The target is the HTH LytTR-type domain-containing protein from Blautia wexlerae.

Target sequence: MTLNDVDYLEAQNKQVLVCLSNGTTLKIRELFAKCEGVFTPAKGFFKCHRSYIVNLSHIKQFTRTMVTTGISSVPISRNNYSAFKDAYFSYMFDSNSG

Starting minibinder sequence: SYKKYYKKIEKFEKIVAKNEKRKSKKARKLRKRIRRLIRELKKILRELEKSDDDDDKLLNKLIKVINRLIKAVRELRIAIKEEKEN

Predicted complex (target, then binder):
Amino acid sequence: MTLNDVDYLEAQNKQVLVCLSNGTTLKIRELFAKCEGVFTPAKGFFKCHRSYIVNLSHIKQFTRTMVTTGISSVPISRNNYSAFKDAYFSYMFDSNSG
Amino acid sequence: SYKKYYKKIEKFEKIVAKNEKRKSKKARKLRKRIRRLIRELKKILRELEKSDDDDDKLLNKLIKVINRLIKAVRELRIAIKEEKEN
């Protein structure tokens, strides 16, 4: 598994659900805060909600409250929307203009 | 504000300008598509700048245009590489 295989992560009681682009879901026994240190903005990931980290390069669309990757949608917390939007567009422009 | 993205768009404009003299039919078609997508992108950004509130429809349109632009730029780079290998 590589970082590019991941659509998003979800925190679930002492576990982290790792949702892959191929539709596979992995459960790892790990702290979400530790996953935040691996799935970083520099790697193209963004914590859009207290319980979710999303892969910015896998986003199909978003609204003020939800971001869609593949067929799944995850919430965007109100306080994170502006930062999420900026992170998304900056990442997409910067990663692909070279 | 959306103004900061115009500087990022300039990088894509430079890619087209750098390859303006490539005469292959594929490269010309891709440069034309990229220029059209950049114009559309700037139009959407102007529309978003006029609103006090983000329009989900415009944002989703912006996302689609960015993805099309990225794809077209990747295709242009491949076409240029193939041209140099002949």

All structures and binding effects here are computed and would need experiments to confirm them.

Problem: Y5K/I9P/D53T in the starting binder would impair recognition of the target. True?

Solution: True, predicted recognition suffers. In the binder's first helix, Tyr5 hydrogen-bonds to target Asp86 and lies against Phe89 and Phe93, while Ile9 also meets Phe93. Lys5 and Pro9 keep none of this, loop residue 53 loses its salt bridge to target Arg64, and the binder shifts. Proline may also distort the helix, but the effects cannot be separated. The starting design remains the current lead.

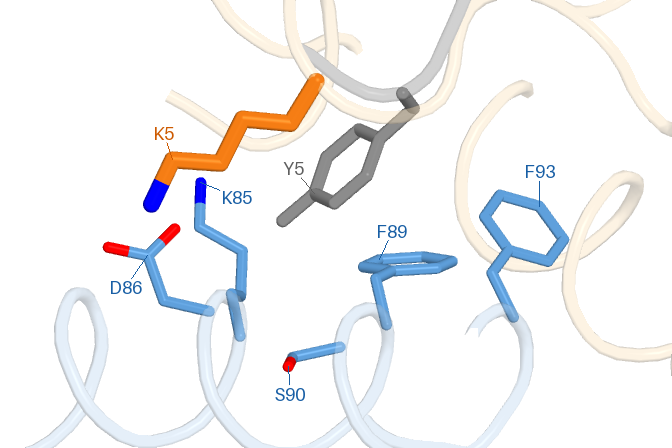
Y5K near target Asp86, Phe89 and Phe93, with the old side chain gray, the new one orange and target residues blue. These views use one predicted model apiece and draw its polar contacts as dashes; only those that persist from model to model count as bonds in the text.

Problem: Explain briefly how D56V, in the binder's third helix, changes binding.

Solution: It leaves predicted binding about as is. Asp56 rests against target Thr63, whereas valine only grazes Phe62 and Thr63, suggesting that this contact matters little. The lead is unchanged.

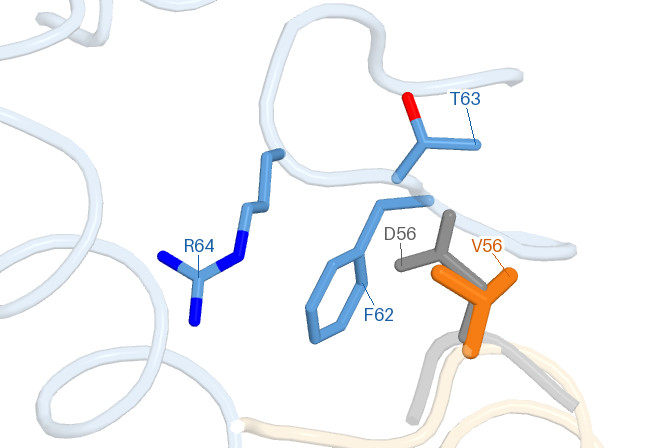
D56V with target Phe62, Thr63 and Arg64.

Problem: Say whether I70V/R77N/I78V, all in the third helix, hurts or helps binding.

Solution: Neither, in the prediction. Val70 meets target Asn96 as isoleucine did, and position 78 stays off the interface. The shorter Asn77 loses arginine's hydrogen bond to the target's Gly98 backbone, perhaps offset by new binder packing on Phe62 and Met92. None is kept.

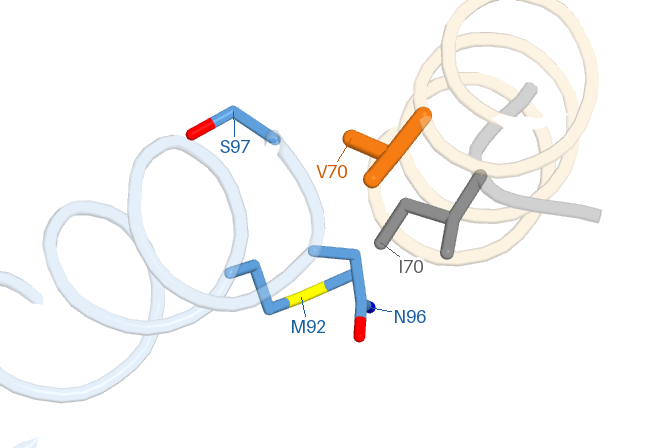
I70V with target Met92, Asn96 and Ser97.

Problem: Comment on whether Y5H/K8E/D53E favours or disfavours binding.

Solution: It is predicted to do neither. His5 preserves ring packing on target Phe89 and Phe93 but loses the bond to Asp86. Glu8 replaces a salt bridge to target Asp94 with a like-charge encounter, and Glu53 lets go of Arg64. Binder Lys11 now pairs with Asp94, possibly compensating. The lead stands.

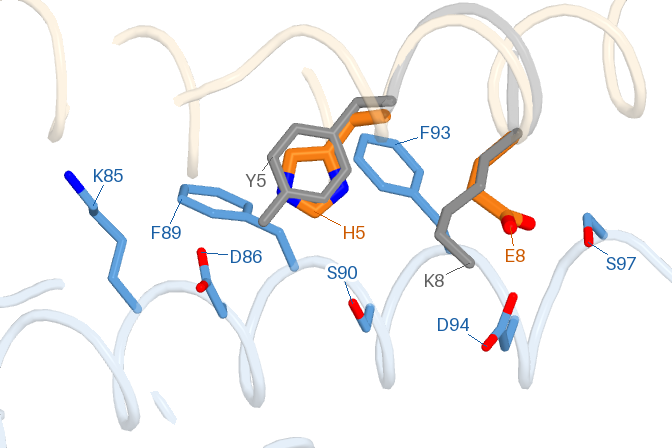
Y5H/K8E with target Asp86, Phe89, Phe93 and Asp94.

Problem: I66T, in the third helix, would impair recognition. True?

Solution: Not true; predicted recognition improves. Ile66 touches target Phe89 and Phe93, the smaller threonine only Phe93. Meanwhile, binder Leu59 reaches target Phe62, Asn60 meets Gln61, and Arg77 bonds to the Asn96 backbone. Less bulk may let the helix settle better. This becomes the current lead.

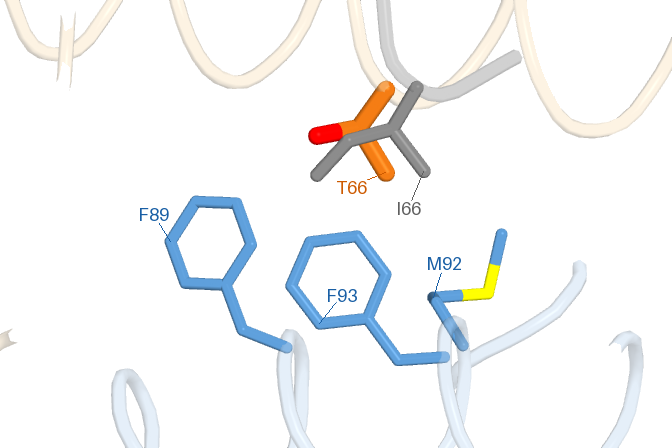
I66T with target Phe89, Met92 and Phe93.

Problem: Explain how K11E, in the first helix, changes binding.

Solution: It erodes predicted binding. Lys11 lies against target Ser97, while glutamate finds no stable partner, and binder Lys4 and Tyr5 lose their links to target Asp86. Another negative charge may be unwelcome near the target's Asp94. The substitution is dropped.

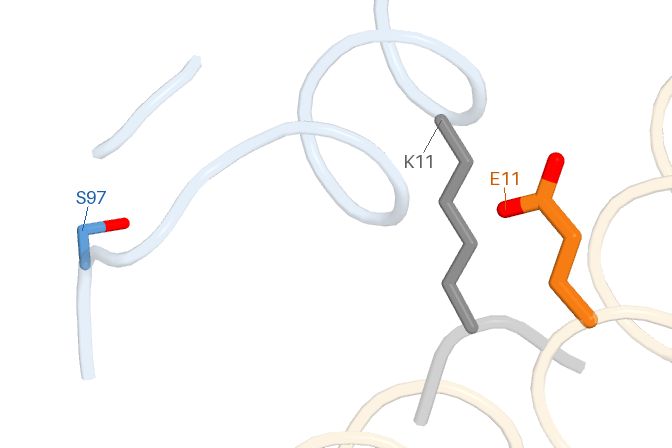
K11E with target Ser97.

Problem: Does F12L/L62F/N67Y hurt or help binding?

Solution: It hurts, by the prediction. In the first helix, Phe12 spans target Phe93, Asn96 and Ser97, but leucine reaches only Phe93. In the third, position 62 still meets target Phe89, while Tyr67 trades asparagine's hydrogen bond to Tyr88 for a glancing touch on Met92. Either loss could contribute, and the lead stays.

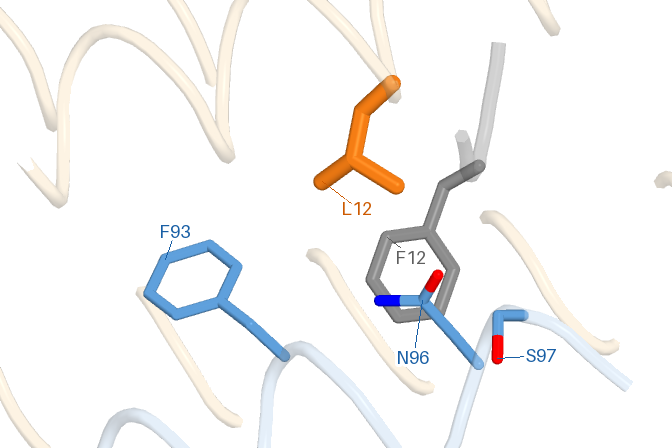
F12L with target Phe93, Asn96 and Ser97.

Problem: Comment on whether L59V, in the third helix, favours or disfavours binding.

Solution: It favours binding in the model. Leucine contacts target Phe62 and Phe89; valine keeps Phe62 and meets Lys85 instead, while binder Asp56 settles against target Arg64. A shorter hydrophobic side chain may allow a closer fit. L59V joins I66T in the current lead.

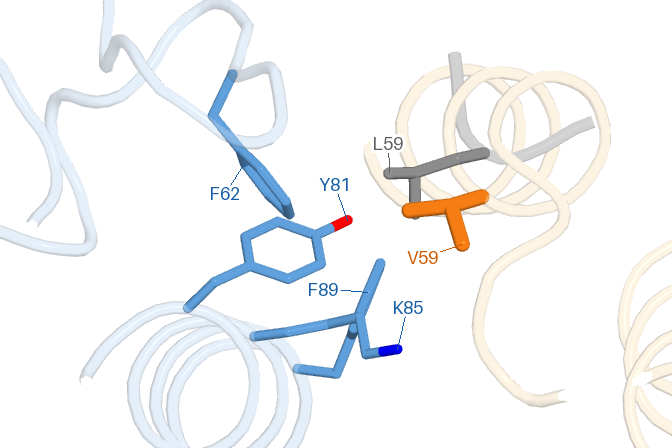
L59V with target Phe62, Tyr81, Lys85 and Phe89.

Problem: I9S, in the first helix, would impair recognition. True?

Solution: True, recognition is predicted to weaken. Isoleucine covers part of target Phe93, and small, polar serine loses that contact. New hydrogen bonds from binder Tyr5 apparently cannot replace the hydrophobic packing. The lead keeps Ile9.

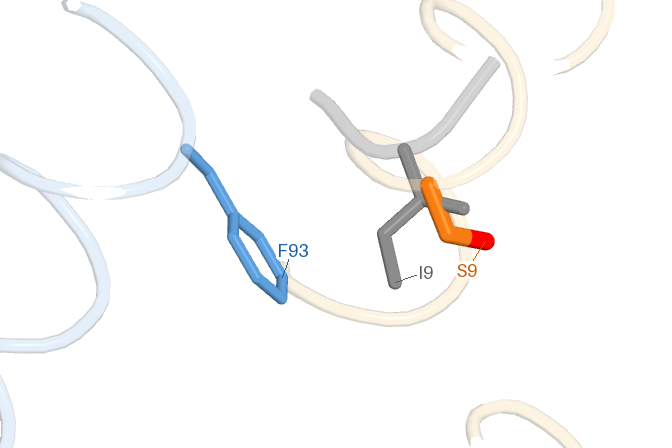
I9S with target Phe93.

Problem: Explain how K11R changes binding.

Solution: Predicted binding stays much the same. Arginine exchanges lysine's contact with target Ser97 for a salt bridge to Asp94. Given the K11E result, positive charge seems to suit this position, whichever residue supplies it. Lys11 stays.

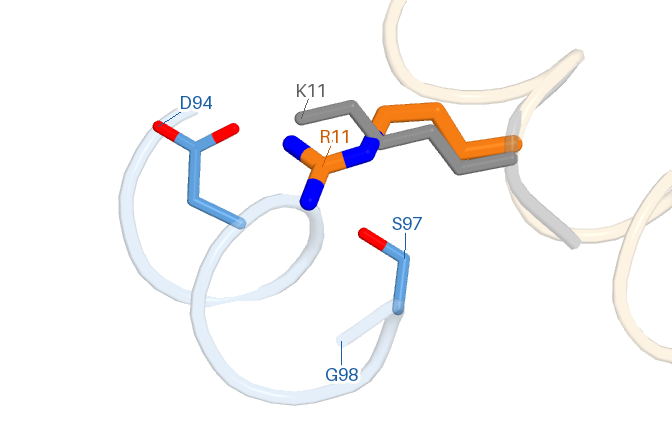
K11R with target Asp94, Ser97 and Gly98.

Problem: Say whether D54E, in the loop before the third helix, hurts or helps binding.

Solution: Neither is expected. Position 54 keeps its backbone hydrogen bond to target Arg64, while the longer side chain moves its salt bridge from Arg64 to Lys85. This looks like an even trade, and the lead is unchanged.

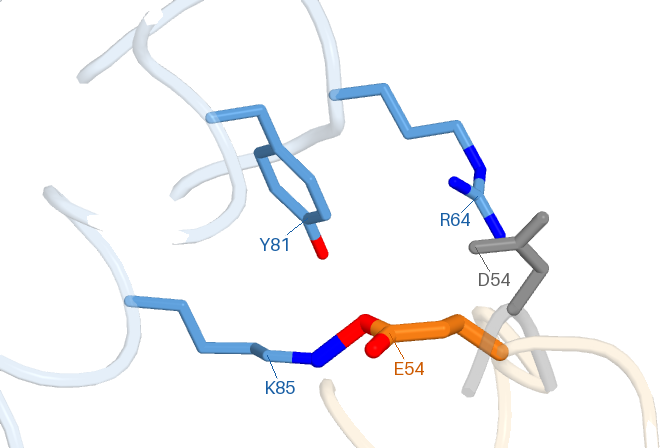
D54E with target Arg64, Tyr81 and Lys85.

Problem: Does F12E favour or disfavour binding?

Solution: It disfavours predicted binding. Glutamate still touches target Phe93 but gives up Asn96 and Ser97, and the first helix loses its bonds to Asp86. Leucine showed the same reduced reach, suggesting that the broad aromatic ring matters. Phe12 is retained.

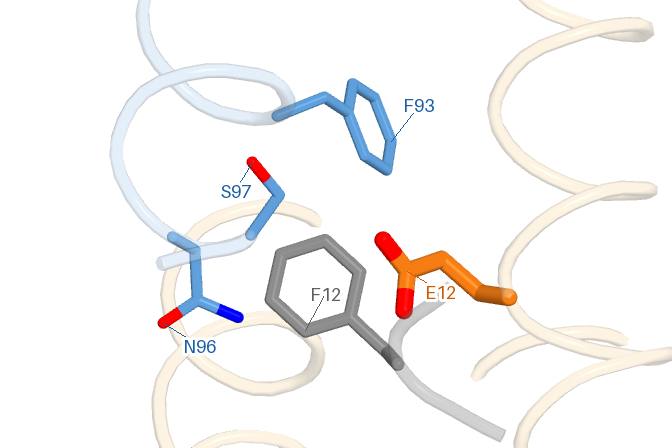
F12E with target Phe93, Asn96 and Ser97.

Problem: K64Q, in the third helix, would impair recognition. True?

Solution: Not true; predicted recognition stays steady. Lysine only brushes target Gln61 and glutamine makes no lasting contact, so there was probably little to lose. The lead stands.

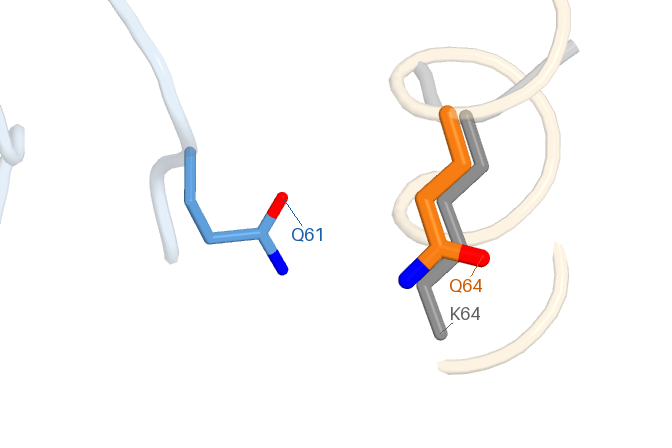
K64Q with target Gln61.

Problem: Explain how I9L/I63V/N67I changes binding.

Solution: It boosts predicted binding. Leu9 maintains hydrophobic contact with target Phe93. In the third helix, Val63 keeps target Phe62 and Phe89 while exchanging Gln61 for Tyr88. Ile67 gives up asparagine's hydrogen bond to Tyr88 and rests against target Lys60. Better nonpolar fit is plausible, though no single substitution can be credited. All three enter the current lead.

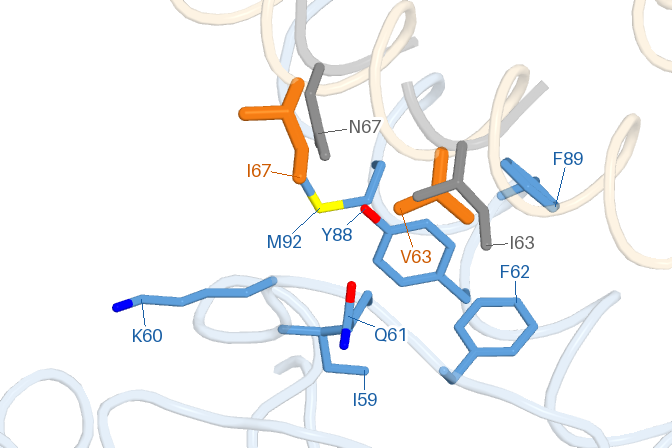
I63V/N67I with target Lys60, Gln61, Phe62, Tyr88 and Phe89.

Problem: Say whether E10A/L41A/R77K hurts or helps binding.

Solution: It hurts predicted binding severely. Position 10, in the first helix, touches the target in neither form, and Ala41, in the second, loses leucine's faint contact with target Phe93. Lys77 bonds to the target backbone at Ser97 instead of Asn96 and Gly98. The first helix also releases Asp86. These contacts hardly explain so large a drop, especially as Asn77 was tolerated earlier; removing Leu41 might loosen the binder's core. The design is set aside.

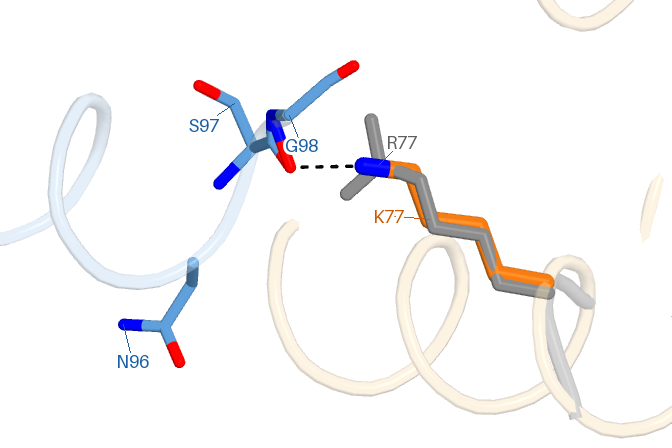
R77K with target Asn96, Ser97 and Gly98, the old binder laid onto the new pose.

Problem: Comment on whether K18R/D56E/A72Q favours or disfavours binding.

Solution: It does neither, as modelled. Positions 18 and 72, in the first and third helices, remain clear of the target. Glu56 swaps aspartate's salt bridge with target Arg64 for a hydrogen bond to that residue's backbone and contact with Thr63, apparently a fair exchange. None is adopted.

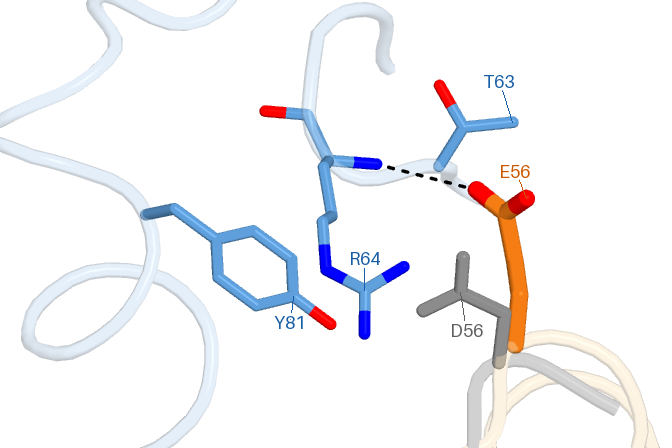
D56E with target Thr63, Arg64 and Tyr81.

The best design overall carries I9L/L59V/I63V/T66 in place of the original residues, together with N67I, and is predicted to bind far better than the start.

Final sequence: SYKKYYKKLEKFEKIVAKNEKRKSKKARKLRKRIRRLIRELKKILRELEKSDDDDDKLVNKLVKVTIRLIKAVRELRIAIKEEKEN

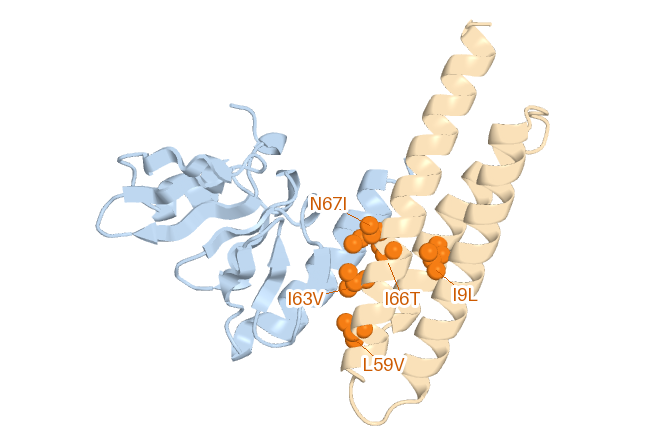
The final complex, with the target pale blue, the binder pale orange and side chains that differ from the start as orange spheres.

The predictions favour a binder that covers the target's helical Phe89 and Phe93 and the adjoining Phe62 and Tyr88. On the binder's first helix, that means a ring at position 5, an aliphatic side chain at 9 and phenylalanine at 12. On the third, they favour compact residues, Val59 and Thr66, and, as part of a combined change, Val63 and Ile67, with Leu62 retained.

Around this patch, the favoured design offers positive side chains to target Asp86 and Asp94, acidic ones at binder 54 and 56 to target Lys85 and Arg64, and arginines at 74 and 77 for hydrogen bonds around Asn96. Binder positions 54, 56 and 64 tolerate some variation. The predictions argue against serine at 9, glutamate at 11 or 12 and, less certainly because they came in combinations, proline at 9 or alanine at 41.